The target is a PqqD family protein from Deinococcus, with the sequence: MWEAHPEVLVTDLGDELVLMHTGSSQMFQLNGSGRVVWQALPATTRQIASTLTGAFEVEDSQAERDADTLLADLEAKNLIQRR

The starting binder is a nanobody (VHH): EVQLVESGGGLVQPGGSLRLSCAASGRTSSIDIMAWYRQAPGKGRELVAGIFRGGGTFYADSVKGRFTISRDNAKNTLYLQMNSLRPEDTAVYYCAAGLLILISGPLIFRVEFPYWGQGTLVTVSS

A model of the two together, with the target as the first chain:
Amino acid sequence: MWEAHPEVLVTDLGDELVLMHTGSSQMFQLNGSGRVVWQALPATTRQIASTLTGAFEVEDSQAERDADTLLADLEAKNLIQRR
Amino acid sequence: EVQLVESGGGLVQPGGSLRLSCAASGRTSSIDIMAWYRQAPGKGRELVAGIFRGGGTFYADSVKGRFTISRDNAKNTLYLQMNSLRPEDTAVYYCAAGLLILISGPLIFRVEFPYWGQGTLVTVSS
Repeated sequence: MWEAHPEVLVTDLGDELVLMHTGSSQMFQLNGSGRVVWQALPATTRQIASTLTGAFEVEDSQAERDADTLLADLEAKNLIQRR
Repeated sequence: EVQLVESGGGLVQPGGSLRLSCAASGRTSSIDIMAWYRQAPGKGRELVAGIFRGGGTFYADSVKGRFTISRDNAKNTLYLQMNSLRPEDTAVYYCAAGLLILISGPLIFRVEFPYWGQGTLVTVSS
């Protein structure tokens, strides 16, 4: 189960999110589909994959691989953590 | 290739207002975001406000409702309207211009600010 990192501040621009990690001062932007995925947190990888299938025209197995990649990248940037 | 020059700083009493300007020149068509940062003496640089190319704006909690960021695309100029100024707003204010760098699929961009102005001093005396 993944959750948003508690040190991340979120600003919602309607179509996009701006994320700021207060500990590192790094800033990120999530596009519209990434906004939808972020707003599904807390969630499992499978639940994120389902969200991606709704946002993209991809097969379920591709969505799960894309979810794995996305979650690994978000974790590496300290934007999410395991519960 | 992008040059940023701030102006409009000065001495103002608490409760007063100032308008900062940042003139951008050079290869400005590649800029995805512009922002104001500030640095008080002895402190780290902190975000004040930002505006994306598409017009979306965001603000630090400490200035929300008092400061307004805006941009005149025809003049390549960024503005910061500062109202209801407080002594704790005293700082050097920097203009920054930035890029969105794709880092994860189509979904995640890192915001980088490679271009900075020299800064303009705002002093709010109590």

Residues are numbered sequentially along each chain, not by an antibody scheme. All structures and binding outcomes here are computed, not measured.

The site spans the target's strands and neighbouring helices. The binder's CDR3 pairs with target M27, Q29 and N31 through backbone hydrogen bonds and rests side chains against F28, L30, L70 and L74. CDR2 covers an adjacent, largely nonpolar patch around target T11, L13, V18 and M27.

## Design 1: F52L

In CDR2, F52 lies against target L13 and V18. Replacing it with leucine is predicted to boost binding greatly, and this design becomes the running best. L52 contacts target E16 and Q29 instead, suggesting that a smaller, nonaromatic side chain settles more easily here.

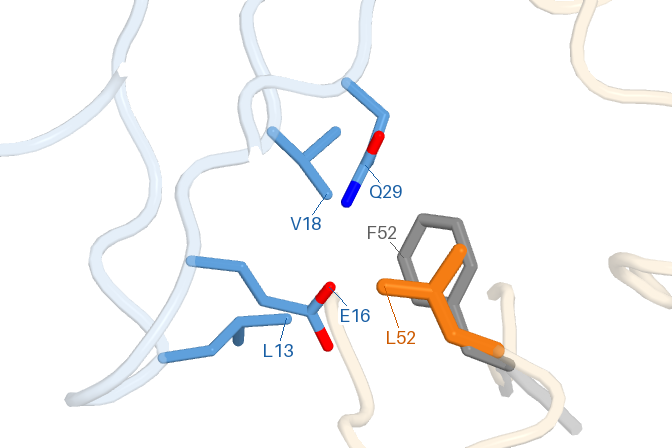
F52L, with the old side chain gray, the new one orange, and target L13, E16, V18 and Q29 blue. Here and below, any dashes link polar atoms that lie close in one sampled model; the description keeps to bonds found in a majority of the models.

## Design 2: F58D

Aspartate replaces binder F58, whose ring covers target T11, V18 and M27. The mutation is predicted to destabilize the complex severely. No reliable binding mode emerges, plausibly because a short, charged side chain suits this nonpolar patch poorly.

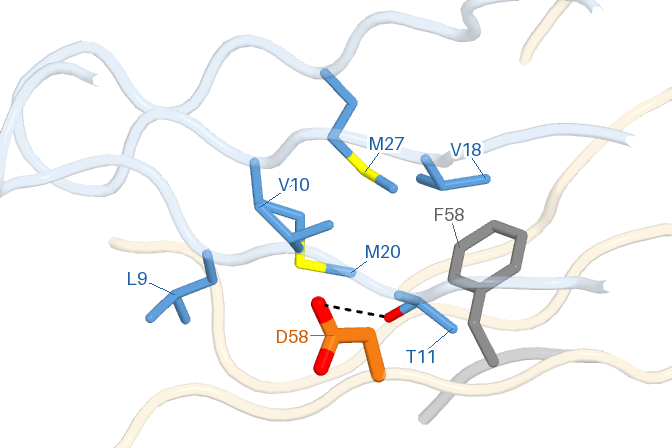
F58D among target residues including T11, V18, M20 and M27.

## Design 3: F58L

Leucine takes the place of the same ring over target T11, V18 and M27. Predicted binding diminishes sharply, and the binder's placement is uncertain. Hydrophobicity alone appears insufficient, so the ring's size or flatness may matter.

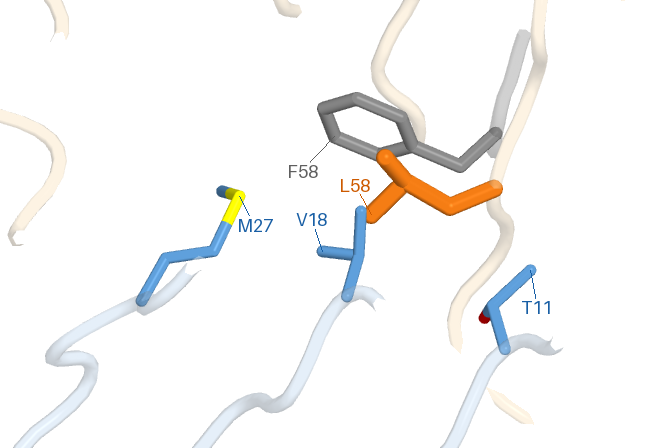
F58L beside target T11, V18 and M27.

## Design 4: L52Y

Binder L52, in contact with target E16 and Q29, becomes tyrosine. This is predicted to destabilize the complex substantially, leaving no dependable model of the contacts. Both aromatic residues tried here trail leucine, which suggests limited room.

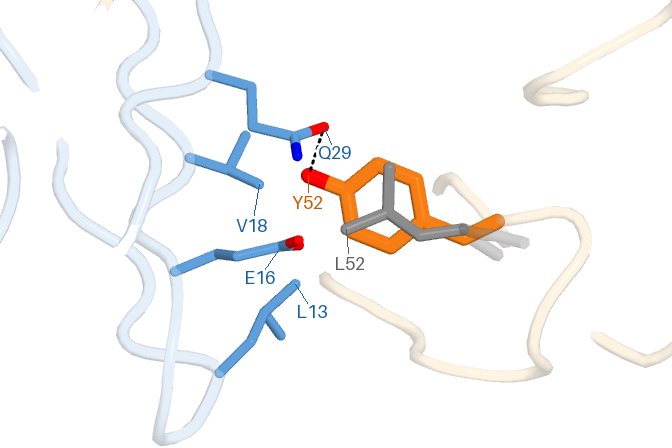
L52Y with target L13, E16, V18 and Q29.

## Design 5: F109L/R110D

In CDR3, F109 pairs with the backbone of target Q29, while R110 touches target F28 near the like-charged K77. Together, the mutations are predicted to diminish binding greatly. Although aspartate might be expected to complement K77, no well-defined complex results, and neither mutation can be blamed individually.

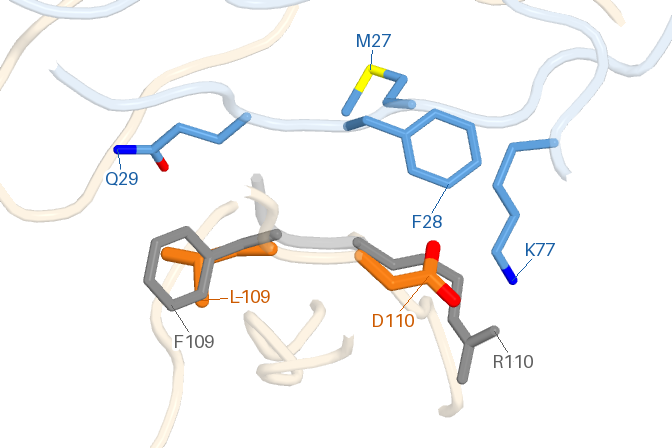
F109L/R110D with target M27, F28, Q29 and K77.

## Design 6: F109Y/V111I

Binder F109 and V111 form backbone hydrogen bonds with target Q29 and M27, respectively, and V111 also lies against M27 and F28. The pair of mutations is predicted to stabilize the complex and joins F52L in the running best. The backbone bonds persist, and I111 additionally reaches Q29. Its extra carbon may improve packing, though this design does not separate the two changes.

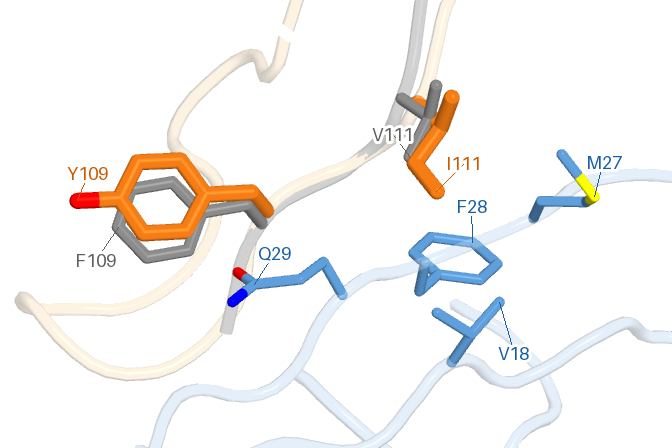
F109Y/V111I with target V18, M27, F28 and Q29.

## Design 7: T57E/F58N

Binder T57 only grazes target T11 and L13, whereas F58 covers T11, V18 and M27. Changing both is predicted to destabilize the complex markedly. The binder cannot be placed reliably; given the other variants at 58, loss of the ring is a plausible cause, but the glutamate may contribute.

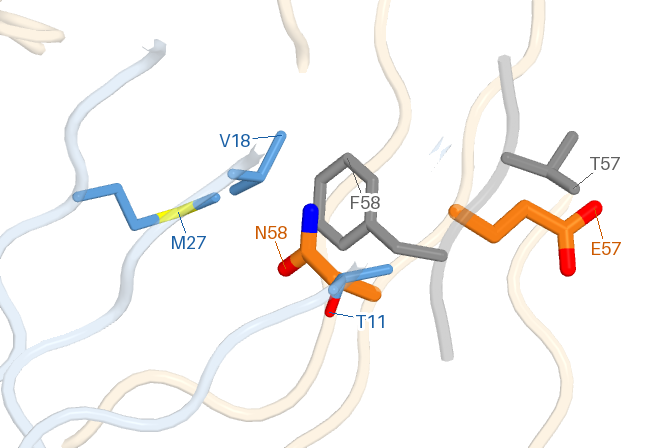
T57E/F58N near target T11, V18 and M27.

## Design 8: L107W

In CDR3, L107 bonds to the backbone of target N31 and contacts S33, G34 and L70. Tryptophan leaves predicted binding essentially unchanged, so leucine stays. W107 keeps the N31 bond and L70 contact but trades S33 and G34 for D66 and T69, while binder R110 no longer sits near target K77. These shifts may roughly cancel.

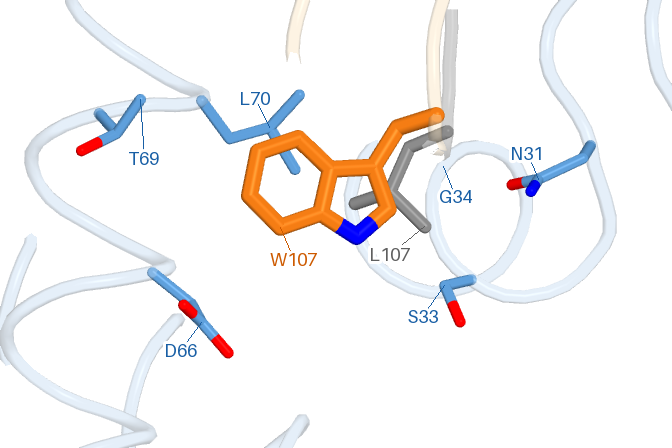
L107W with target N31, S33, G34, D66, T69 and L70.

## Design 9: Y109W

Tryptophan replaces binder Y109, which meets target Q29 backbone to backbone. Binding is predicted to diminish steeply. W109 retains that bond and adds packing against Q29, so the contacts do not explain the loss.

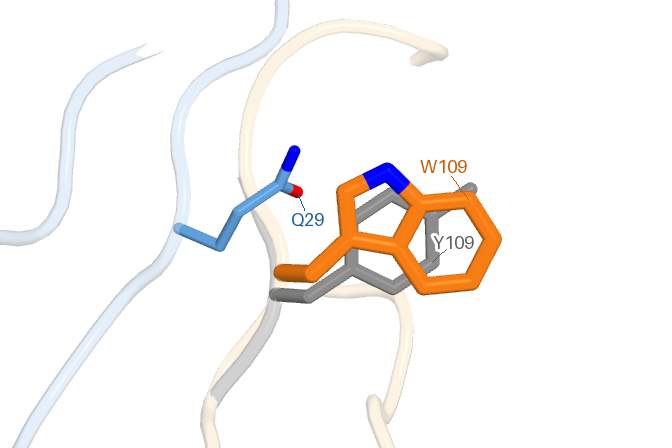
Y109W beside target Q29.

## Design 10: I103L

Binder I103, in CDR3, rests on target F28 and K77. Its isomer leucine is predicted to boost binding and enters the running best. L103 has the same partners; moving the branch away from the backbone may let it fit them better.

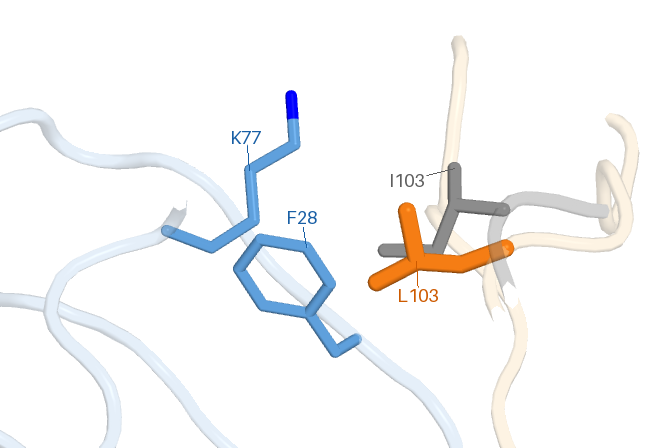
I103L with target F28 and K77.

## Design 11: F58S

Serine replaces the binder's ring over target T11, V18 and M27. The prediction is a strongly destabilized complex, with no trustworthy bound arrangement. A small polar side chain probably leaves the patch uncovered.

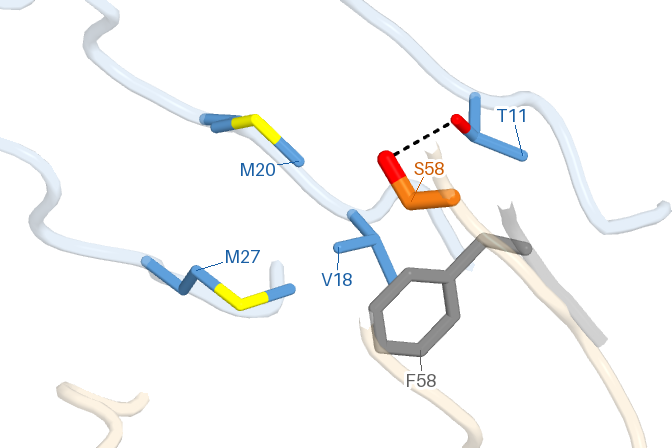
F58S with target T11, V18, M20 and M27.

## Design 12: T57Q

Binder T57, in marginal contact with target T11 and L13, becomes glutamine. No appreciable change in binding is predicted, and the running best keeps threonine. Q57 merely brushes L13, consistent with a peripheral position.

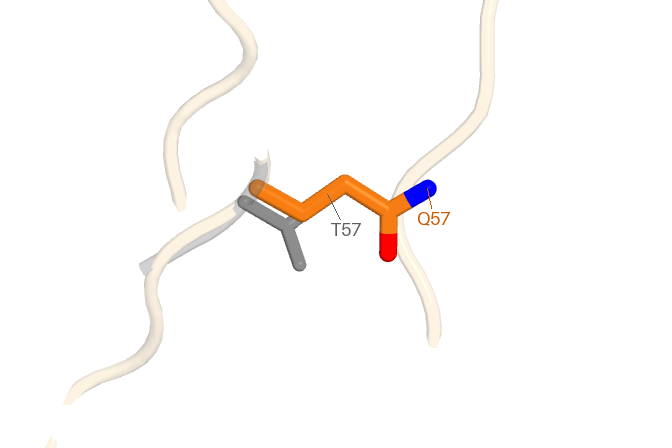
T57Q, with no target residue close enough to be drawn.

## Design 13: G56R

In CDR2, G56 scarcely reaches target L13. Arginine here is predicted to diminish binding considerably. R56 lies against L13, hydrogen-bonds to its backbone and forms a salt bridge with target D15. However, binder L52, L107 and F113 lose contact with target E16, G34 and M27, respectively, suggesting that accommodating arginine disturbs the wider interface.

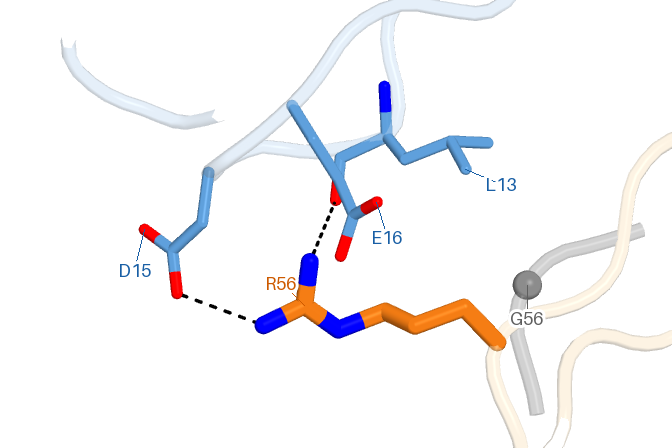
G56R with target L13, D15 and E16.

## Design 14: I111E

Glutamate replaces binder I111, which bonds to the backbone of target M27 and contacts M27, F28 and Q29. This is predicted to destabilize the complex greatly. The new contacts are uncertain, but burying a charge beside the paired backbones is likely costly.

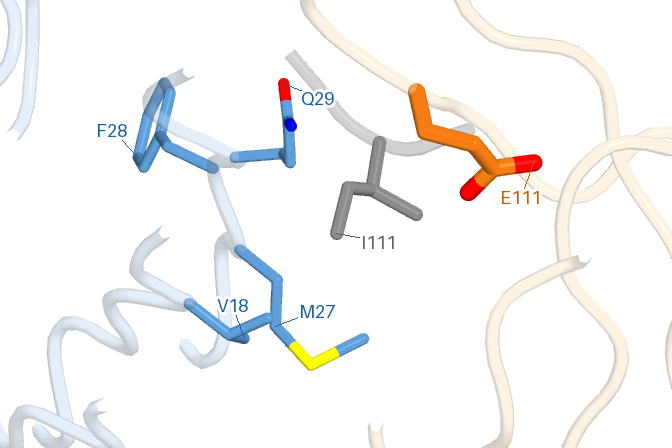
I111E laid onto the earlier design's pose, with target V18, M27, F28 and Q29.

## Design 15: Y109F

Binder Y109, paired with the backbone of target Q29, returns to phenylalanine. The reversion is predicted to boost binding and is carried forward. The Q29 bond remains, binder L52 gains contact with target L13, and binder L103 reaches target D73. Binder S104 exchanges packing on D73 for a backbone hydrogen bond, while L107 loses target F56. The hydroxyl thus seems unhelpful, implying that V111I supplied the gain in design 6.

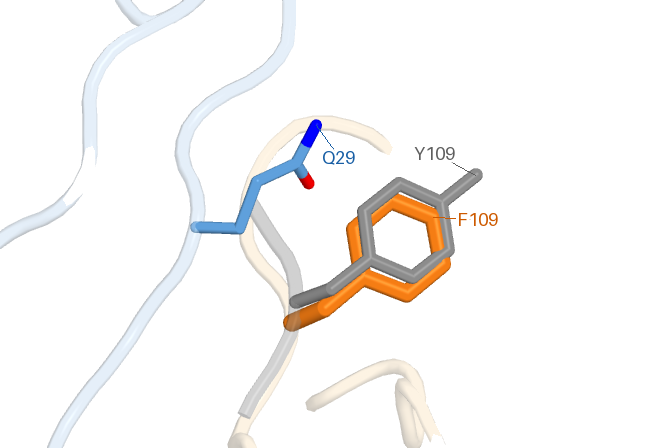
Y109F beside target Q29.

## Design 16: G105F/L107Y

The backbone of binder G105 hydrogen-bonds to target D73. Binder L107 pairs with target N31 and contacts it along with target S33, G34, L52 and L70. The double mutation is predicted to diminish binding sharply. F105 makes no lasting contact, and Y107 keeps the N31 bond but packs only against S33 and G34. The backbone bonds from binder positions 104 and 105 to D73 disappear, suggesting that one or both rings distort the loop.

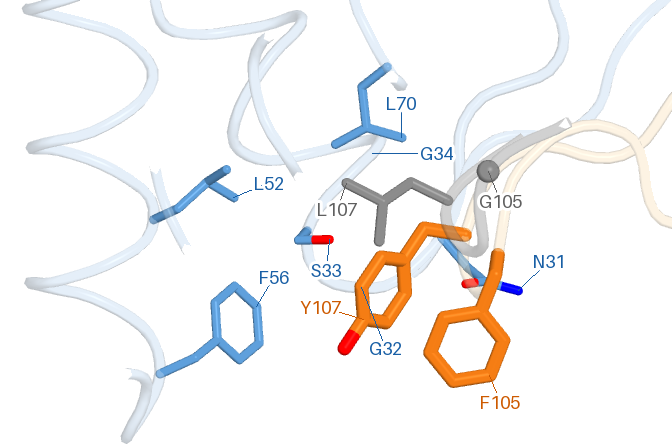
G105F/L107Y with target residues including N31, S33, G34, L52 and L70.

## The preferred interface

The best overall is design 15, which carries F52L/I103L/V111I and is predicted to bind far more strongly than the start: EVQLVESGGGLVQPGGSLRLSCAASGRTSSIDIMAWYRQAPGKGRELVAGILRGGGTFYADSVKGRFTISRDNAKNTLYLQMNSLRPEDTAVYYCAAGLLILLSGPLIFRIEFPYWGQGTLVTVSS

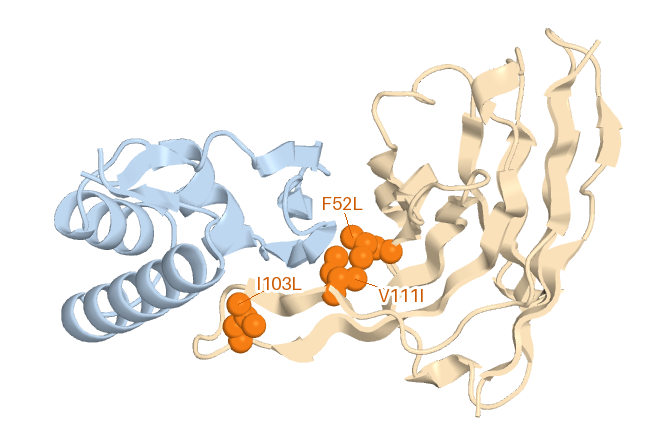
The final complex, with the target pale blue, the binder pale orange and side chains that differ from the start as orange spheres.

The predictions favor a CDR3 whose backbone at 107, 109 and 111 pairs with target N31, Q29 and M27, while S104 and G105 hydrogen-bond to target D73. Aliphatic side chains fill out this surface: leucine at 103 and isoleucine at 111 against target F28, and L107 and the unvaried I108 against target L70. Position 107 also tolerates tryptophan, whereas 109 does better with phenylalanine than with tyrosine or tryptophan.

In CDR2, they favor leucine at 52 and phenylalanine at 58, the latter covering target T11, V18 and M27; position 57 accepts threonine or glutamine. They disfavor aromatics at 52, arginine at 56, smaller or polar residues at 58, glutamate at 111, and the combinations F109L/R110D and G105F/L107Y. Across these designs, predicted binding benefits more from adjusting hydrophobic shape than from adding large side chains or charge.